# Tuning a minibinder against a Streptococcus replication-relaxation protein

The target sequence, from a Streptococcus protein of the replication-relaxation family: MKWNQLTTQDIQILYFLNQARYATTSQLARLFYSDSDKPETAIRRANFTTQRLLKAGLVSHLKRRIGGVRKGSASYVWQITFQGLKLLKSQDETIALRYKNHYEPSQHHVEHTLAVTEIFV

The starting design, an 82-residue minibinder: MSEKQEELIELLRKGRTEEELEEILKLIEELDDDEKKKVRVEFRGDMVENASPEMREVFLEAFKLSASEEIQEALEERLAAQ

Backbone model:
């Protein structure tokens, strides 16, 4: 996917994931789709965007969800991929490329990272 | 900003080891609501300022939509002081 195929919202989400490291679909919905009539609509909008970015290879999610079964798809944990970082850097030289660990982070590490992300939502 | 708030901002800018995350969470628990608001404004301001000129308006618009009026006003004031 090319830069000019990304919406403004797509780019905002990529930048946020680069800064936050991890965010749930629910956190993204509250941060970027708060203008929705209902929380369910915000979640649905966030799901649509994250799935589109996933298919483009710009984001990925962890195998396991966080936040329990009651949250369903809203509990997916997203991160920017190396391909996503390279795309940002192609347009913004201030972006630092990071090595990606092939191992899944521990549940504890993910929970702590998401708690930090919550401060910004 | 207090010394704790400045330390928190600096840790948030680094890569995030588990040790750094634990320190971040301890510092956050020591902050009251007003102090948390200031850190939130500073971090969002950093995201806007570190973006390319083309993206700054995009981020500012997004953060206005997701922030309370109080946070929006503080963010606009911070960015106007540049």
């Amino acid at each position: 996917m090319k830069w000019n195929q990304l919406t403004t919202q797509d780019i905002q989400i990529l930048y946020f994931l680069n800064q936050a490291r991890y965010a749930t679909t629910s956190q993204l919905a509250r941060l970027f789709y708060s203008d929705s009539d209902k929380p369910e609509t915000a979640i649905r909008r966030a799901n649509f965007t994250t799935q589109r970015l996933l298919k483009a290879g710009l984001v990925s999610h962890l195998k396991r969800r966080i936040g329990g079964v009651r949250k369903g798809s809203a509990s997916y944990v997203w991160q920017i991929t190396f391909q996503g970082l390279k795309l940002l850097k192609s347009q913004d030289e201030t972006i630092a490329l990071r090595y990606k660990n092939h191992y899944e982070p521990s549940q504890h590490h993910v929970e702590h990272t998401l708690a930090v992300t919550e401060i910004f939502v | 900003m207090s010394e704790k708030q400045e330390e928190l901002i600096e840790l948030l800018r680094k890569g995030r080891t588990e040790e750094e995350l634990e320190e971040i969470l301890k510092l956050i628990e020591e902050l009251d609501d007003d102090e948390k608001k200031k850190v939130r404004v500073e971090f969002r301001g950093d995201m806007v300022e570190n973006a390319s000129p083309e993206m700054r308006e995009v981020f500012l618009e997004a953060f206005k939509l997701s922030a309370s009026e109080e946070i929006q006003e503080a963010l606009e004031e911070r960015l106007a002081a540049q």

The site was mostly helical. Binder helix 2 lay along a target stretch running from histidines H108, H109 and H112 to hydrophobic V116 and I119. Helix 3 met target Q19 and F120, while helix 4 and the loop after it reached target Q12, Y15, L31 and F32.

Nothing here was measured: every structure and outcome is a computed prediction. Each round mutated the incumbent, the best design so far.

## Round 1: E18I/L25M

E18I/L25M likely made a worse interface than the incumbent, still the starting design. Binder E18 had hydrogen-bonded to target H108, H109 and H112, which isoleucine's side chain cannot do, and L25 had rested against target H112, A115 and V116. The variant could not be placed reliably, leaving the cause uncertain.

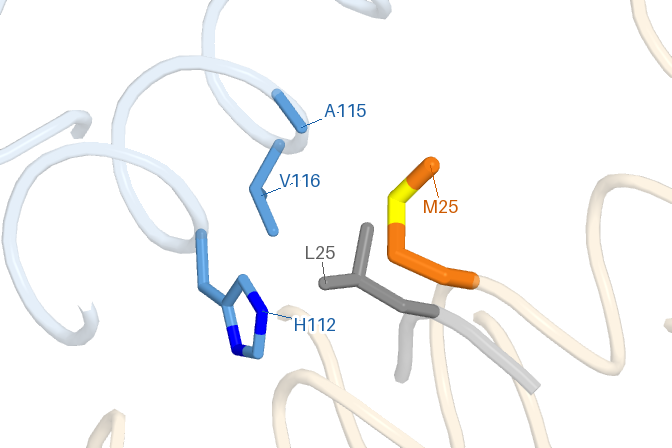
L25M beside target H112, A115 and V116, with the old side chain gray, the new one orange and target residues blue. Here and below, any dashes link polar atoms that lie close in one sampled model; some don't hold up in repeat predictions, and the text doesn't count them.

## Round 2: R16M/L25M

With R16M/L25M in place, predicted engagement of the target fell. Binder loop residue R16 had hydrogen-bonded to the backbone of target A20, and methionine has no side-chain donor to replace it. No dependable pose emerged, and L25M, common to both rounds, could also have been responsible.

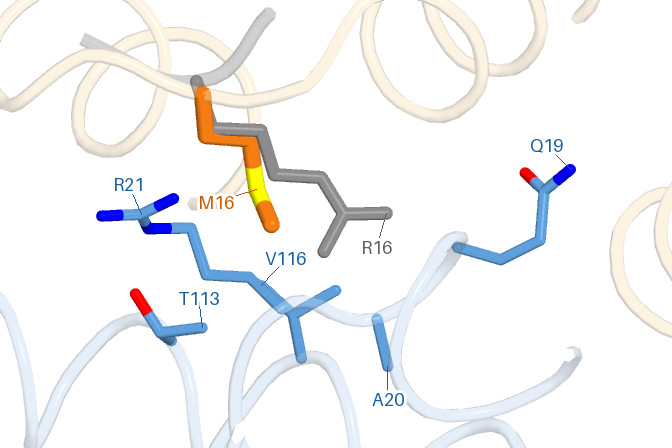
R16M near target Q19, A20, R21, T113 and V116.

## Round 3: L12I/L21Q

The L12I/L21Q binder was predicted to bind more weakly than the incumbent. L12, in binder helix 1, had touched target F120, while L21 had nestled against target H109, H112 and T113. Moving a branch point or adding a polar amide may have spoiled that fit, though the new contacts were unresolved.

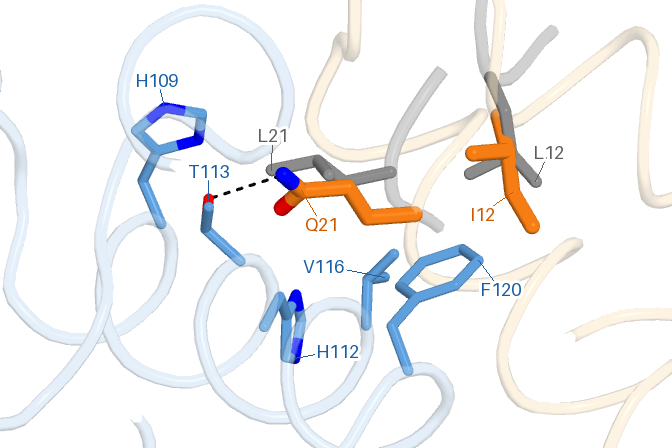
L21Q and L12I with target H109, H112, T113, V116 and F120.

## Round 4: V58I/F59Y

The V58I/F59Y interface was likely about equal to the incumbent's. In binder helix 4, V58 had contacted target T8 and Q12, whereas I58 only grazed target I11 and Q12. Y59 kept phenylalanine's contact with target Y15 and added a hydrogen bond to target D92, but binder R16 lost its backbone bond. Gains and losses may have cancelled, and the incumbent stayed.

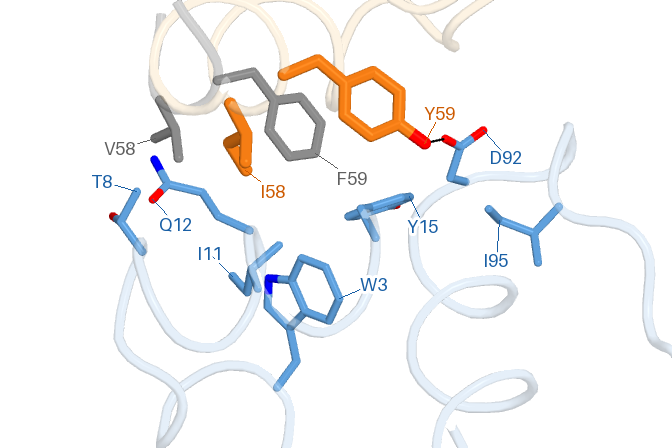
F59Y and V58I with target W3, T8, I11, Q12, Y15, D92 and I95.

## Round 5: R16F/R40F

Carrying R16F/R40F, the binder engaged the target less well in the prediction. Both arginines had bonded to target backbone, R16 at A20 and helix 3's R40 at I119. Phenylalanine rings cannot donate such bonds, a plausible explanation that the uncertain pose could not confirm.

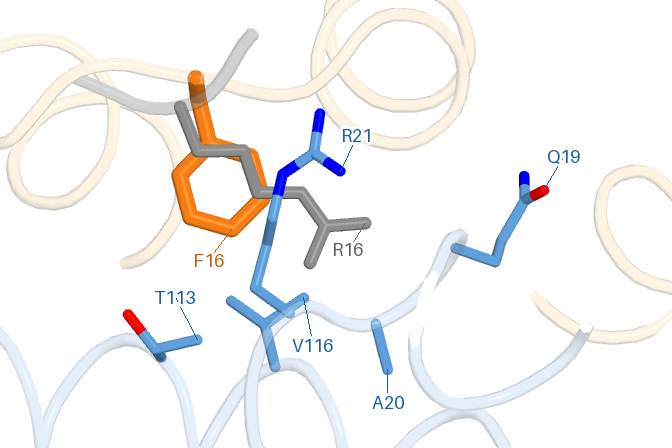
R16F near target Q19, A20, R21, T113 and V116.

## Round 6: R16W/R40P

R16W/R40P gave weaker predicted binding than the incumbent. The same arginines were removed, and again no trustworthy placement resulted. Tryptophan has a donor but lacks arginine's flexible reach, and proline may have disturbed binder helix 3.

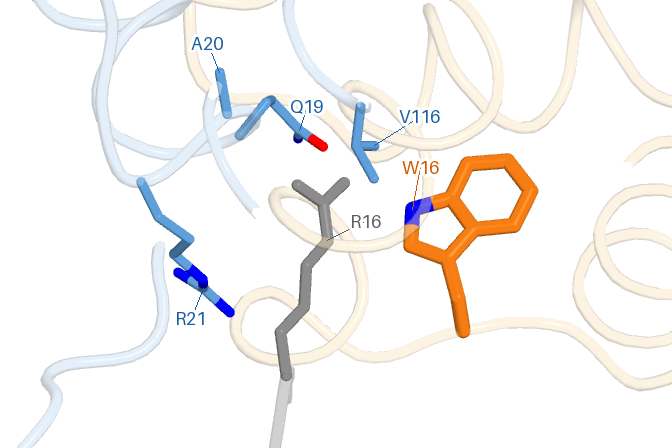
R16W, with the variant laid onto the earlier design's pose, near target Q19, A20, R21 and V116.

## Round 7: R16V/F63V

For R16V/F63V, the interface was likely worse than the incumbent's. Short valines replaced the binder's donor to target A20 and the helix 4 ring that leaned on target L31. They may have fallen short of both partners, but the docking was too uncertain to tell.

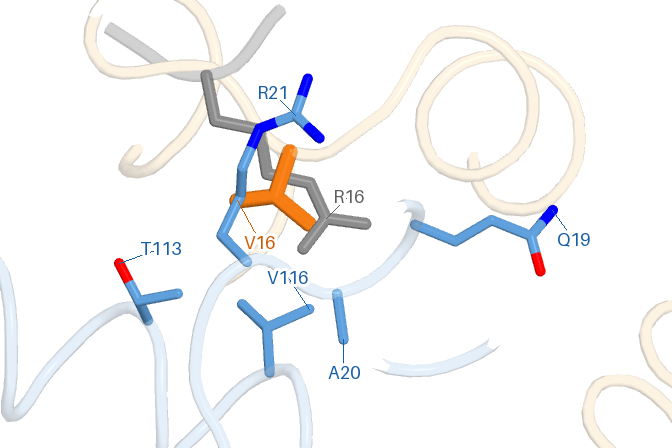
R16V near target Q19, A20, R21, T113 and V116.

## Round 8: E18F/I28Y

With E18F/I28Y, modelled engagement was poorer than the incumbent's. Phenylalanine removed the binder carboxylate facing the target histidines, and tyrosine brought a bulky ring where I28 had met target I119. Either could have hurt, and no reliable complex was available to separate them.

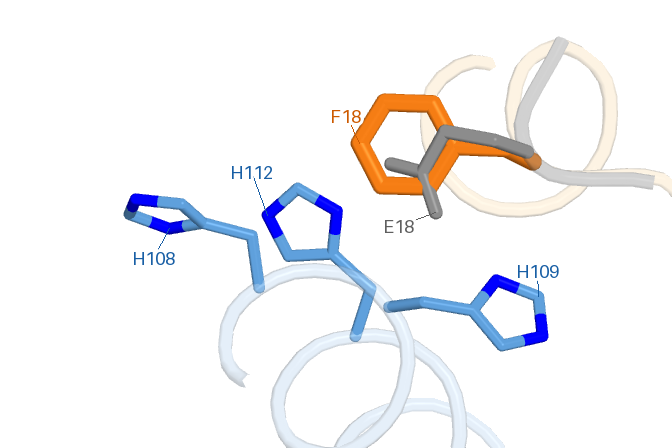
E18F facing target H108, H109 and H112.

## Round 9: F59M/S66N

F59M/S66N was predicted to bind more strongly and became the incumbent. Binder M59 preserved the contact with target Y15, so a ring appeared unnecessary there. In the following loop, N66 retained serine's contact and backbone hydrogen bond with target L31 and added a bond to target S34. The amide's longer reach may have helped, though neither mutation was tested alone.

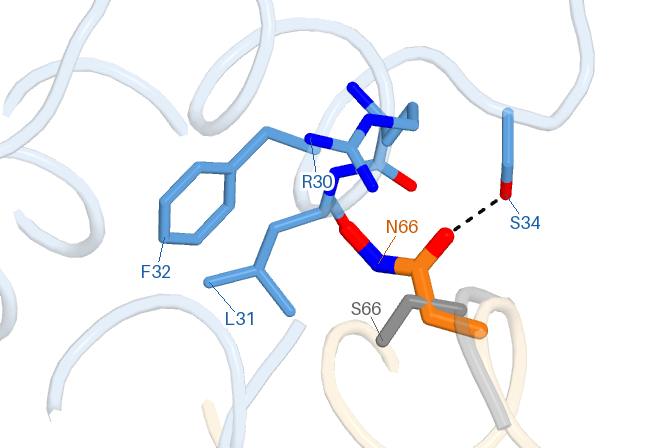
S66N beside target R30, L31, F32 and S34.

## Round 10: R44N/E54F

The R44N/E54F interface was likely better than the incumbent's, and both mutations were carried forward. In binder helix 3, N44 gave up arginine's bond to the backbone of target F120 and found no lasting partner. In helix 4, E54 had lacked a steady contact, but F54 settled against target W3. This aromatic pairing may have outweighed the lost bond, alongside new contacts from binder M55 to target D92 and binder V58 to target I11.

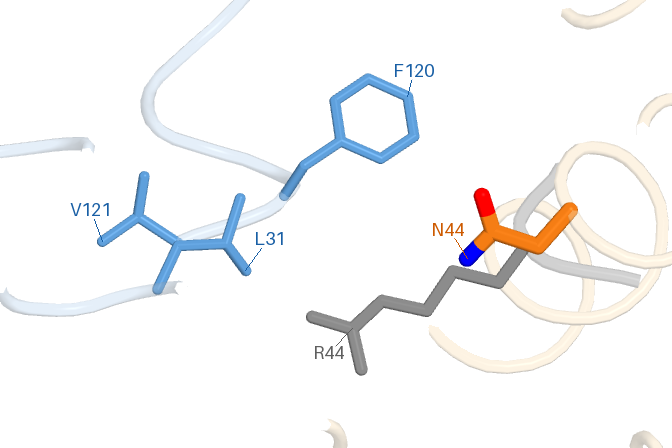
R44N near target L31, F120 and V121.

## Round 11: K14E/E61A

With K14E/E61A in place, the target was predicted to be engaged far less well. Binder K14 had only brushed target R21, and E61 had no persistent partner. The variant had no reliable pose, and those sparse contacts do not explain so large a drop.

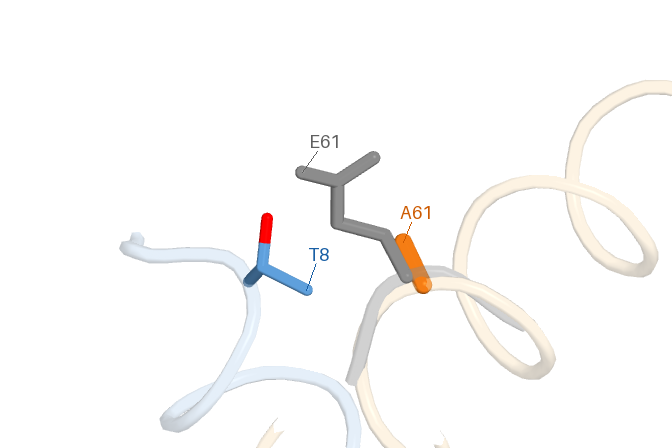
E61A near target T8.

## Round 12: R16A/N50S

The R16A/N50S binder was expected to bind far more weakly. In this incumbent, binder R16 bonded to the backbone of target Q19 and lay against target R21, while N50 just skimmed target T94. Shortening the arginine seems the likelier cause, but the pose was unresolved.

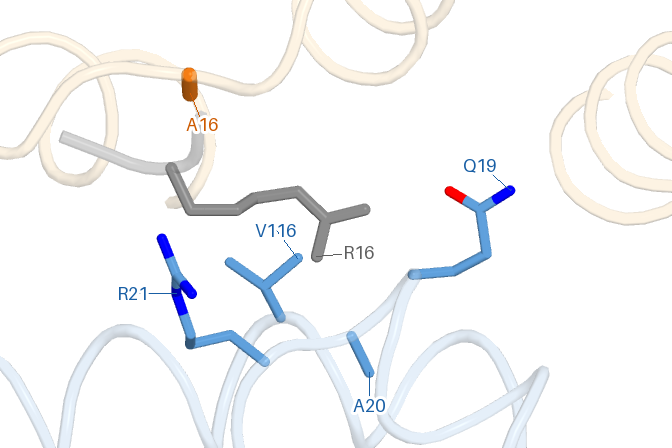
R16A near target Q19, A20, R21 and V116.

## Round 13: R16Y/M55F

R16Y/M55F likely formed a far worse interface, with no dependable placement. Besides losing R16, the binder lost the flexible M55, which had fitted among target W3, I11, Y15 and D92. A rigid ring may have crowded that space.

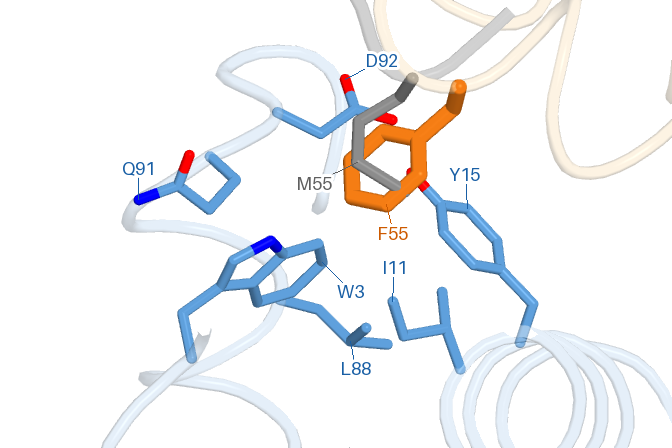
M55F among target W3, I11, Y15, L88, Q91 and D92.

## Round 14: L25Q/F63H

Under L25Q/F63H, computed engagement was far poorer than the incumbent's. Binder F63 had no steady target contact at this stage, whereas L25 covered target H112, A115 and V116. A polar amide probably suited that largely nonpolar patch badly, although no pose was firm enough to show it.

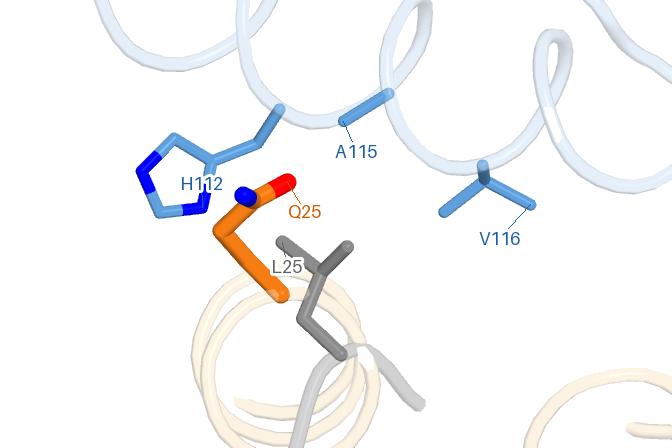
L25Q facing target H112, A115 and V116.

## Round 15: A51V/F54L

A51V/F54L gave far weaker predicted binding. Binder loop residue A51 had grazed target D92 and T94, and V51 reached target Y15 instead. L54 lost the contact with target W3, consistent with that spot preferring a ring. Binder E18 also lost its bond to target H108, so the effects were not only local.

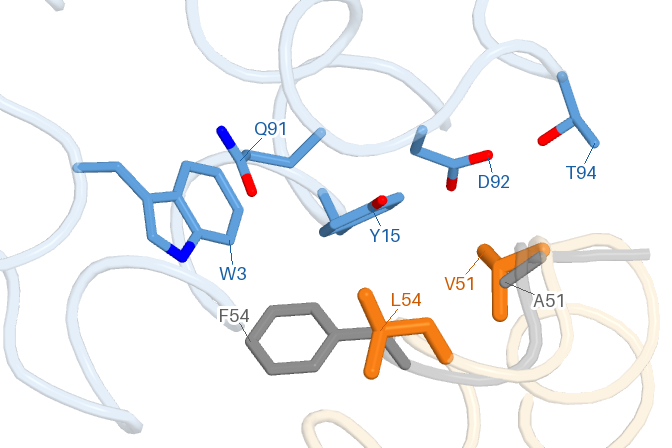
A51V and F54L with target W3, Y15, Q91, D92 and T94.

## Round 16: V58I/A62L

The V58I/A62L interface was likely far better, making this the new incumbent. Binder A62 had touched only target Q12, but L62 extended to target F16 and F32, apparently filling space that alanine left empty. I58 traded target I11 for T8 and made a backbone hydrogen bond with target Q12. Nearby, binder F63 gained target Q19, L65 gained target F32, and N66 bonded to the backbone of target V121.

V58I had appeared in round 4 without a net gain. That hints at the leucine, but the partner mutation and background both differed.

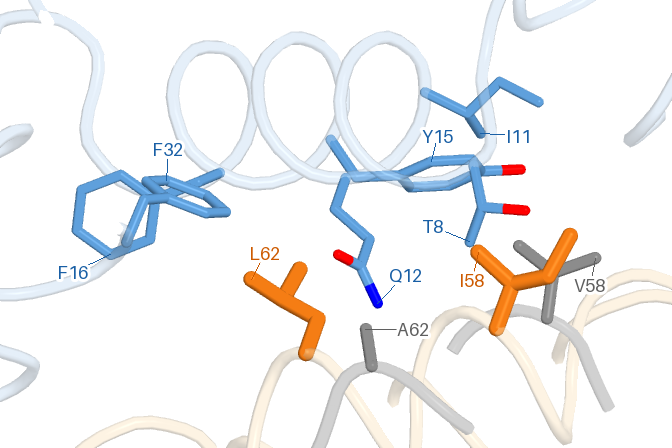
A62L and V58I, with the old binder laid onto the new pose, beside target T8, I11, Q12, Y15, F16 and F32.

## Round 17: L25V/F43A

With L25V/F43A in place, predicted engagement was far worse. Binder V25 kept target H112 but lost A115 and V116, while helix 3's A43 kept target F120 but lost Q19. Binder R16 and E18 also lost hydrogen bonds. The smaller side chains seemed to leave the interface underfilled.

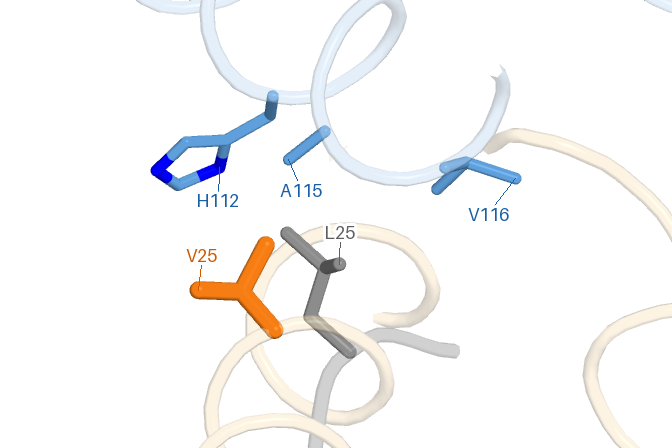
L25V facing target H112, A115 and V116.

## Round 18: E18D/F43A

E18D/F43A was predicted to bind more weakly than the incumbent. Binder E18 had bonded to target H108, H109 and H112, but the shorter D18 reached only H109. A43 again lost target Q19, and binder R40 lost its backbone bond to target I119.

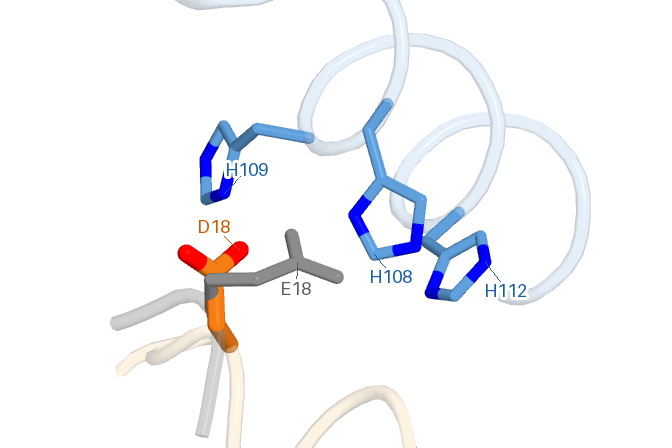
E18D facing target H108, H109 and H112.

## Round 19: E18D/L60A

The E18D/L60A interface was likely about equal to the incumbent's, which was retained. Binder position 60 had no steady target contact before or after. D18 again bonded only to target H109, but binder E22 picked up target H108, perhaps compensating. Aspartate thus looked tolerable, pointing tentatively to F43A as the trouble in round 18.

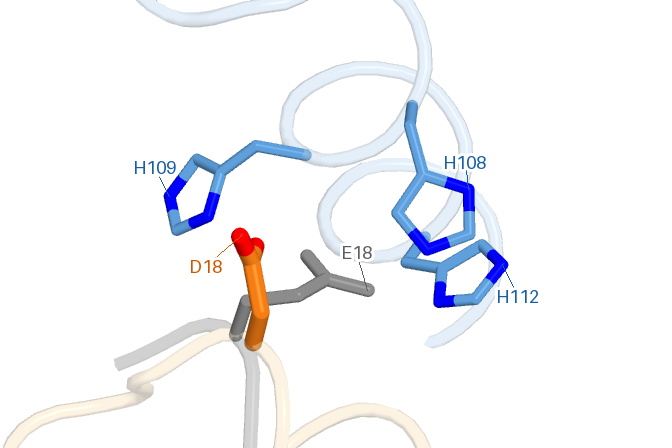
E18D near target H108, H109 and H112.

## The resulting design

The best design came from round 16 and carried R44N/E54F/V58I/F59M/A62L/S66N. Its modelled interface was confident and far better than the starting one, with binder N44 now hydrogen-bonded to target Q19.

Its sequence: MSEKQEELIELLRKGRTEEELEEILKLIEELDDDEKKKVRVEFNGDMVENASPFMREIMLELFKLNASEEIQEALEERLAAQ

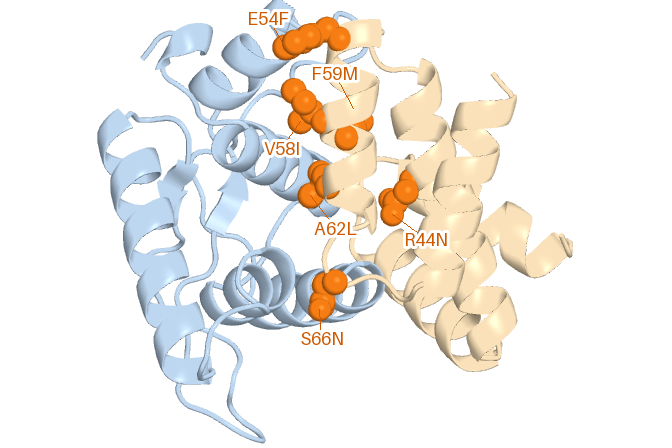
The whole final complex, with the target pale blue, the binder pale orange and side chains that differ from the start as orange spheres.

## What this target wants

The predictions favored broad hydrophobic coverage from binder helix 4: an aromatic at 54 against target W3, flexible methionines at 55 and 59 against target Y15, isoleucine at 58 by target T8, and leucine at 62 reaching target F16 and F32. They also favored keeping binder L21 and L25 along the target's H109 to V116 stretch, and F43 against target Q19 and F120.

The preferred polar anchors were an acid at binder position 18 facing the target histidines, arginines at 16 and 40 bonding to target backbone, and asparagine at 66. Because mutations came in pairs, each preference remains an inference. The predictions argued against replacing binder R16 or L25, making position 18 nonpolar, shrinking F43 or F54, and assuming that residues with little contact, such as K14 and E61, are free to change.